Scientist: The target is a 4Fe-4S ferredoxin-type domain-containing protein: MSHVICDKERCTGCLACVVACLEEHHEVLGDAPLSPRIHEKRTSPRTGMVCYTTRSCLHCADAPCLSACPAGALVRDELGFVLPVRENCVGCRRCAQACPHGVPRFDGEGKLVKCDGCADRVARGLEPACVRVCAAGALRLSD

The starting minibinder is: SSLLERARRLFADPSDGVGRNIVRVVTELQPEFMHSDESREEFFRILLRLIRERREILKRRAAQ

In silico complex, binder last:
Amino acid sequence: MSHVICDKERCTGCLACVVACLEEHHEVLGDAPLSPRIHEKRTSPRTGMVCYTTRSCLHCADAPCLSACPAGALVRDELGFVLPVRENCVGCRRCAQACPHGVPRFDGEGKLVKCDGCADRVARGLEPACVRVCAAGALRLSD
Amino acid sequence: SSLLERARRLFADPSDGVGRNIVRVVTELQPEFMHSDESREEFFRILLRLIRERREILKRRAAQ
Repeated sequence: MSHVICDKERCTGCLACVVACLEEHHEVLGDAPLSPRIHEKRTSPRTGMVCYTTRSCLHCADAPCLSACPAGALVRDELGFVLPVRENCVGCRRCAQACPHGVPRFDGEGKLVKCDGCADRVARGLEPACVRVCAAGALRLSD
Repeated sequence: SSLLERARRLFADPSDGVGRNIVRVVTELQPEFMHSDESREEFFRILLRLIRERREILKRRAAQ
């Protein structure tokens, strides 16, 4: 299924994609905003080299989070993206327990925060918000 | 001028989409913030502040 991949060889750790995802999907930018796009830093213990990456939901064909949700807070769209439905979320965290990638997270209201693939943008022929702002060219939407 | 003030100036064109403004700020100021985790986090906070300020400006215009 389509999802955004990050080329860690190109990523500079500027966090523009994290911010763009927040702006696109969340109106509330409090003191500790929670972006659907996840920033990671890894330091090689052997060489001391630092690599940055960001990641988000993989929109798996076999979506364990979708199967685990008891409340209809996750649905698959026609493009194959797994979409959160915030108003249905009861905060049970079963989706996070089921996801093997550690993707689902929960905001200060206890509600699921997860990438939706920028499905509205993609349906209009636009790039995901994170891809659009990646000056290093590290992000792309892949099959 | 401070990093925030330079970023604000680069971000300030409301006729541009927010994505283009983010790209401009990151591209022009990359040497100023890409040297440590602390400087990256500071810059993250600057970008968030600029987005909040933009949203406030747009709110005020919509209310007129």

Colleague: Every structure and outcome here is a computed prediction, with nothing measured in a lab.

Scientist: Does the binder mutant F44->W bind more tightly than the starting design, our first reference?

Colleague: No, it is predicted to bind far less tightly. In helix 3, F44 rests against target L15, V18, V19 and L22. Tryptophan loses L22, and binder R40, L48 and R55 also lose contacts, suggesting that the larger ring fits this hydrophobic patch poorly.

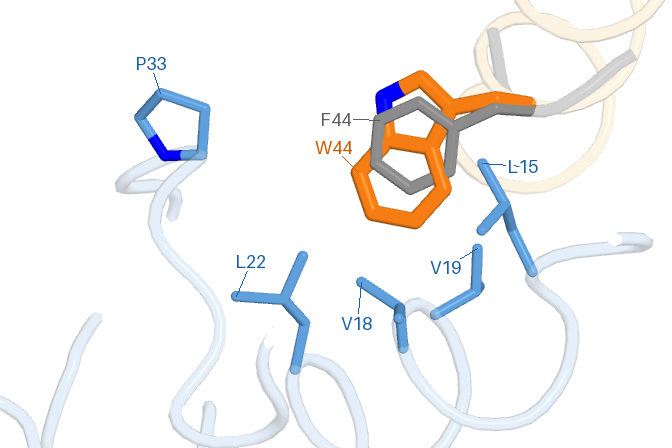
F44->W beside target L15, V18, V19, L22 and P33, with the old side chain gray, the new one orange and target residues blue. Only one of the repeated predictions is pictured each time, with dashes for its possible hydrogen bonds; some don't hold up in repeat predictions, and the text doesn't count them.

Scientist: Would V18->T + R40->A outcompete the reference?

Colleague: No, it is expected to lose badly. Binder position 18 still touches target E23. Alanine at 40, in helix 3, gives up arginine's hydrogen bonds to target Y52 and the backbone of T12 and G13. That seems the likelier cost, though neither mutation is isolated.

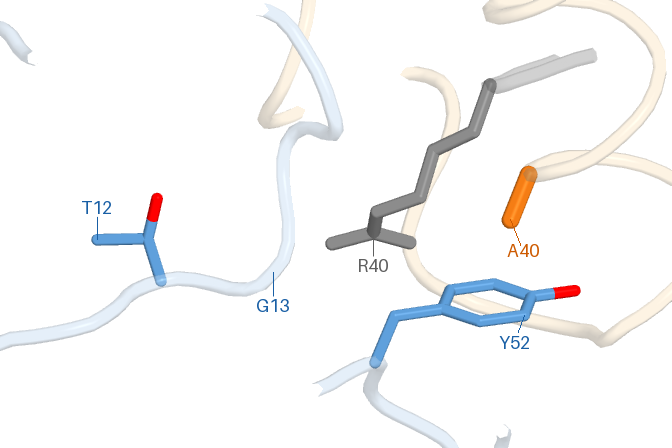
R40->A with target T12, G13 and Y52.

Scientist: Is G19->R + R49->E a better binder?

Colleague: No, a much poorer one in the prediction. In helix 2, G19 only grazes the target. Arginine forms salt bridges with target E23 and E24 and touches A129 and V133, but approaches positively charged R121. Binder position 49 has no stable contact either way. These contacts don't clearly explain the drop.

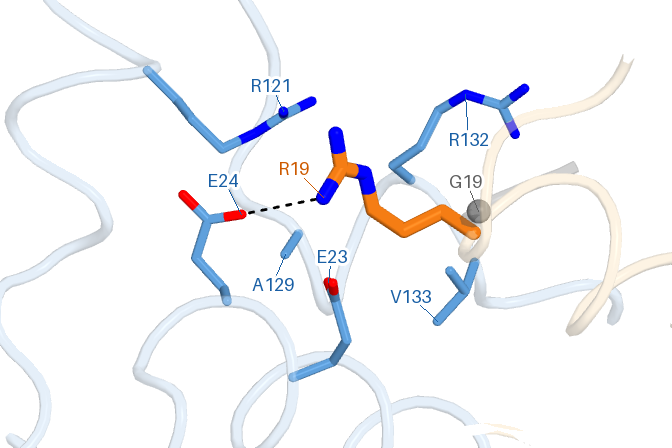
G19->R with target E23, E24, R121, A129, R132 and V133.

Scientist: Tell me whether G17->D raises binding.

Colleague: It does, as modelled. This loop glycine has no lasting target contact, whereas aspartate forms a salt bridge with target R132. That charge pairing plausibly outweighs binder L48 losing target V19. This mutant becomes the reference.

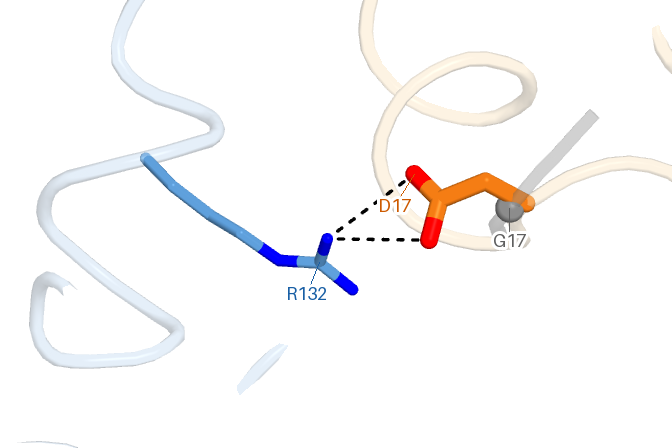
G17->D with target R132.

Scientist: Does G19->R + Q30->F give better affinity?

Colleague: Yes, better predicted affinity. R19 pairs with target E24 and lies against R121, A129, R132 and V133, despite the nearby positive charge. Further along helix 2, Q30 only brushes target T12, while phenylalanine covers T12, G13 and C14, where glycine likely leaves room for a flat ring. Either mutation could contribute, and both join D17 in the reference.

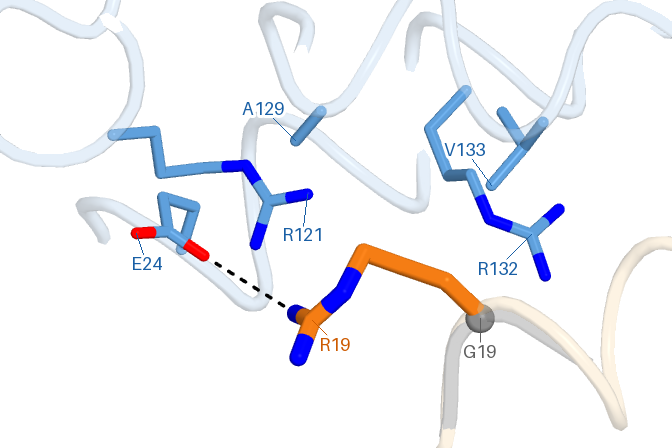
G19->R with target E24, R121, A129, R132 and V133.

Scientist: Does L29->E bind more tightly than this reference?

Colleague: No, far less tightly, by prediction. Neither side chain at this helix 2 position holds a target contact, yet the pose shifts and binder R19 loses its salt bridge to target E24. The effect appears indirect.

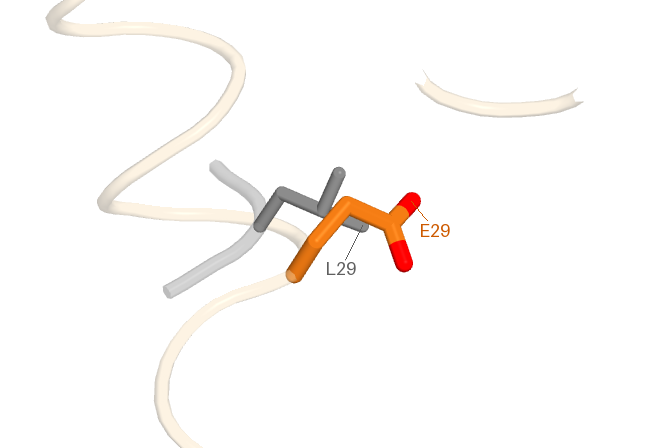
L29->E, with no target residue near enough to draw.

Scientist: Would R9->K + I51->F beat the reference to the target?

Colleague: No, it is predicted to trail far behind. Position 9, in helix 1, stays off the interface. In helix 3, I51 touches target V19 and E23. Phenylalanine adds A20 and V133, but binder I22 loses target V133 and binder R54 loses its salt bridge to target E23. The ring may crowd its neighbors.

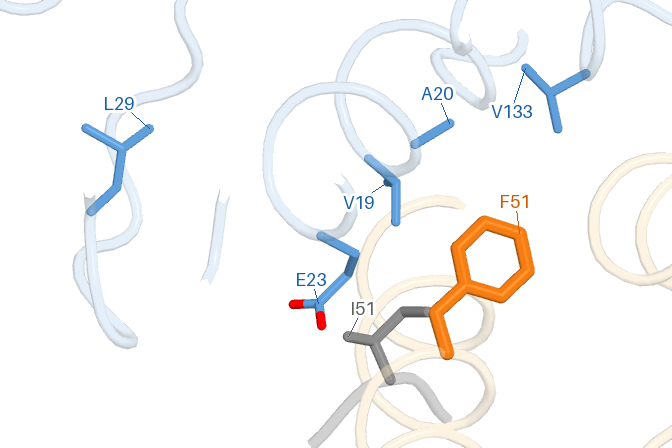
I51->F with target V19, A20, E23, L29 and V133.

Scientist: Does D17->G + F30->R make a better binder?

Colleague: No, the modelled binder is much poorer. In the reference, D17 only skims target R132, so glycine removes little direct contact. Arginine at 30 trades the ring's coverage of target T12, G13 and C14 for a glancing touch on T12, probably the greater loss.

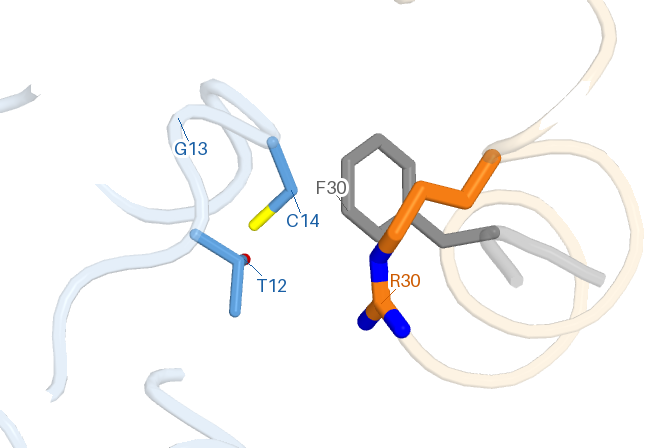
F30->R with target T12, G13 and C14.

Scientist: Does F30->W + L47->E raise binding?

Colleague: It doesn't; computed binding falls sharply. Tryptophan keeps the loop contacts and adds a hydrogen bond to target T12. In helix 3, L47 touches target A16 and V19, while glutamate retains only V19. A charge against that nonpolar surface may be costly, though tryptophan could share the blame.

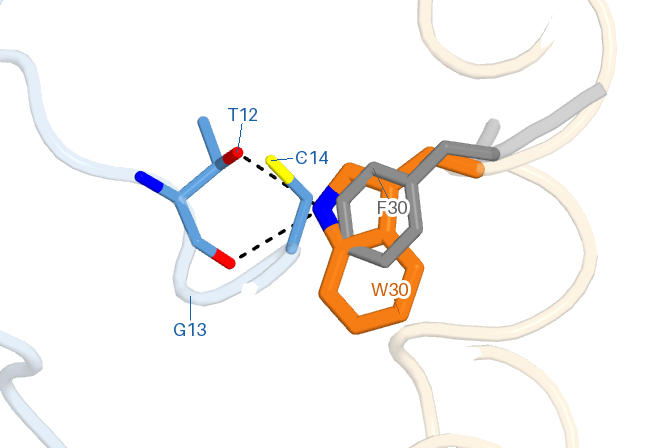
F30->W with target T12, G13 and C14.

Scientist: Is affinity better with F30->I + R55->H?

Colleague: No, predicted affinity is far poorer. This replaces both the ring on the target loop and a helix 3 arginine that bonds with target E23 and touches H26 and L29. The mutant cannot be placed reliably, so its contacts are unknown.

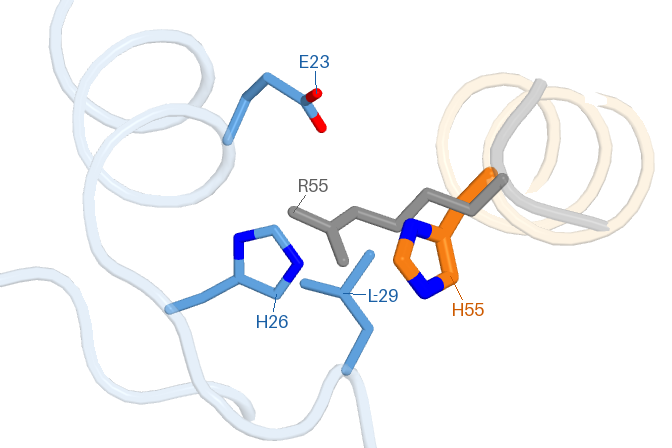
R55->H laid onto the reference pose, with target E23, H26 and L29.

Scientist: Does F43->I tighten binding?

Colleague: No, modelled binding is much looser. F43, in helix 3, hardly reaches target C14, and isoleucine has no stable contact. Elsewhere, binder R19, F30 and M34 lose contacts while I22, V26 and F33 gain some. Perhaps F43 helps position the helices.

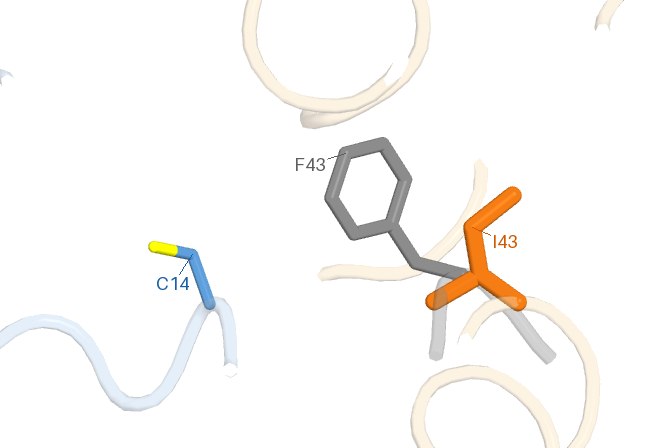
F43->I with target C14.

Scientist: Would M34->D + R40->L outcompete the reference?

Colleague: No, it is expected to lose heavily. The binder's loop residue M34 touches target T12, and R40 hydrogen-bonds to target Y52 and the T12 backbone. Leucine's side chain cannot make those bonds, but no dependable pose shows what either replacement does.

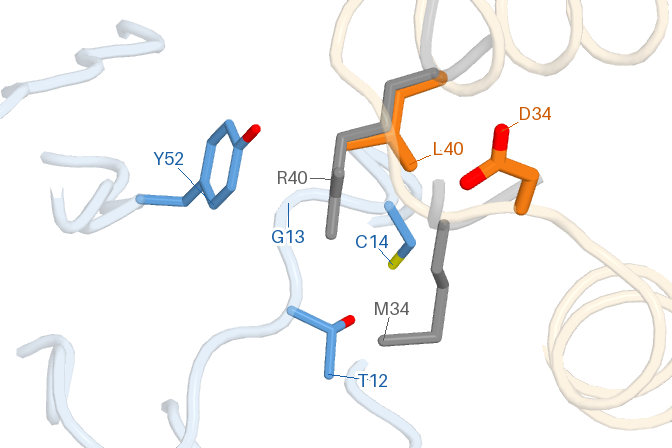
M34->D + R40->L laid onto the reference pose, with target T12, G13, C14 and Y52.

Scientist: Is F30->W + F44->K the better binder?

Colleague: No, it is predicted to be poorer. W30 again covers the loop and hydrogen-bonds to target T12. K44 keeps target L15 but loses V18 and V19, suggesting that lysine suits this hydrophobic patch poorly, although its effect isn't isolated.

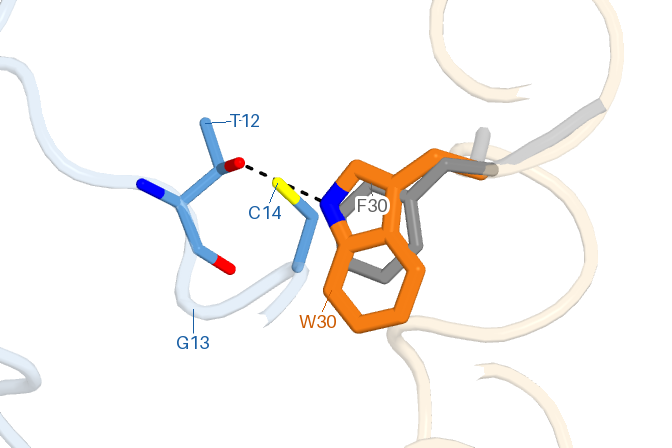
F30->W with target T12, G13 and C14.

Scientist: Say whether L48->D + R52->Y raises binding.

Colleague: It doesn't; it greatly lowers predicted binding. In helix 3, L48 sits against target V19 and P33, while R52 touches target L29 and hydrogen-bonds to the G30 backbone. Aspartate seems ill-suited to that nonpolar spot, but the new pose is too uncertain to say more.

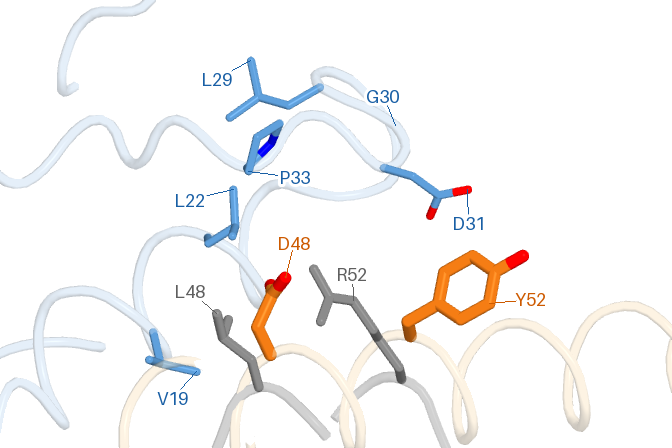
L48->D + R52->Y with target V19, L22, L29, G30, D31 and P33.

Scientist: Does F44->R improve affinity?

Colleague: No, computed affinity is far poorer. Like lysine, arginine keeps only target L15, losing V18 and V19. Binder R52 and R55 trade some contacts for polar ones with target D31, which apparently cannot replace the ring's packing.

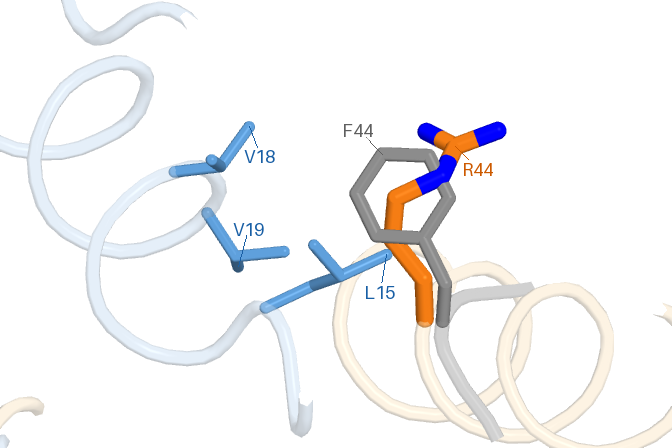
F44->R with target L15, V18 and V19.

Scientist: Does T27->V bind more tightly?

Colleague: No, about as tightly in the prediction. Both side chains at this helix 2 position just graze target A135, so the hydroxyl seems unimportant. The reference keeps T27.

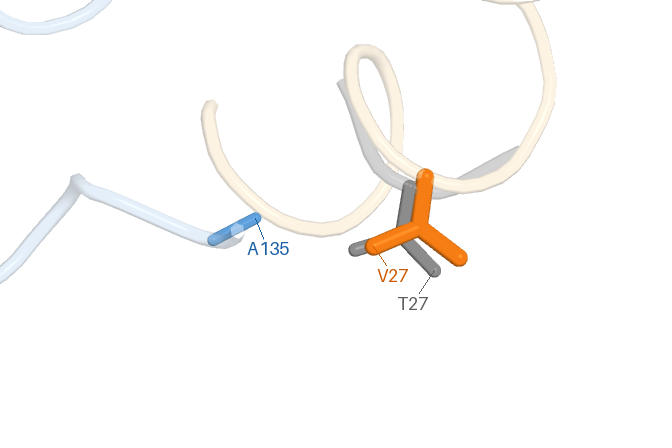
T27->V with target A135.

Scientist: Would F30->V win the target from the reference?

Colleague: No, it is predicted to lose by a wide margin. Valine gives up the contacts with target T12, G13 and C14, presumably being too short. This lone mutation supports a role for the ring itself.

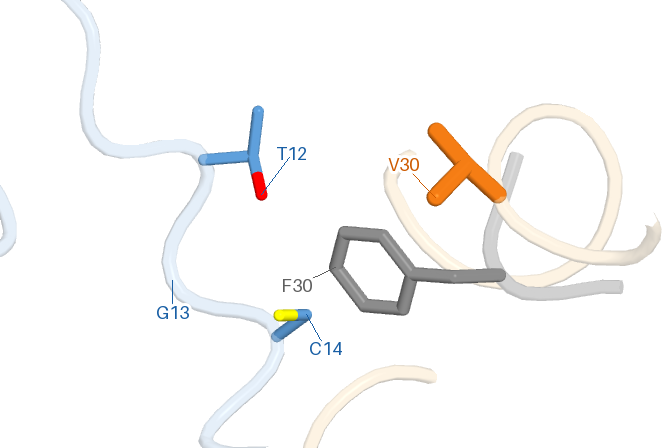
F30->V with target T12, G13 and C14.

Scientist: Is D37->K + F44->L a better binder?

Colleague: No, far poorer as modelled. In helix 3, D37 forms a salt bridge with target K41 and a hydrogen bond with target Y52. Lysine could repel K41, and leucine may cover target L15, V18 and V19 less well than F44. Without a reliable pose, both remain guesses.

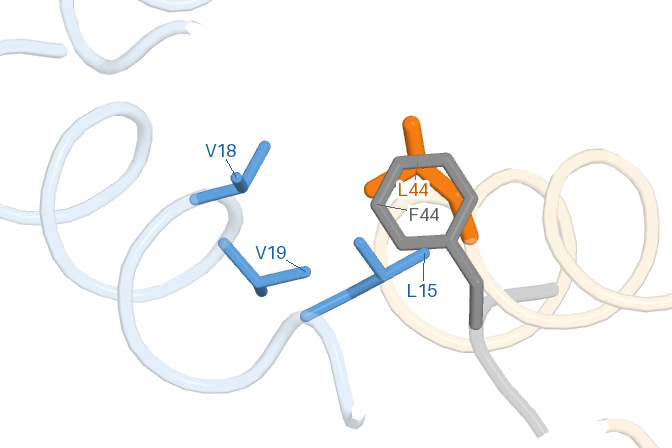
F44->L with target L15, V18 and V19.

Scientist: Which design comes out best?

Colleague: The one carrying G17->D + G19->R + Q30->F, predicted to bind better than the start: SSLLERARRLFADPSDDVRRNIVRVVTELFPEFMHSDESREEFFRILLRLIRERREILKRRAAQ

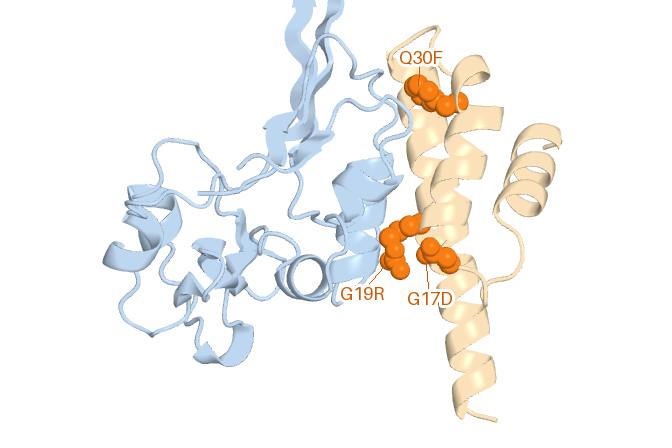
The final complex, with the target pale blue, the binder pale orange and side chains that differ from the start as orange spheres.

Scientist: What does this target want from a binder?

Colleague: The predictions favor phenylalanine at binder position 30, over target T12, G13 and C14, and at 44, against target L15, V18 and V19. Medium-sized hydrophobic residues, binder L47, L48 and I51, surround target V19.

Around that core, they favor complementary polar groups: D37 for target K41, R40 for target T12 and Y52, R52 for the target G30 backbone, R54 and R55 for target E23, and R19 for target E24. That evidence comes mostly from contacts and paired mutations, and R19 appears in both a gain and a loss. D17 helps when introduced, though its salt bridge later fades.

They disfavor charges on the hydrophobic patch, extra bulk at binder position 44 and probably 51, and a short side chain at 30. They also favor keeping binder L29 and F43, which matter despite scarcely meeting the target.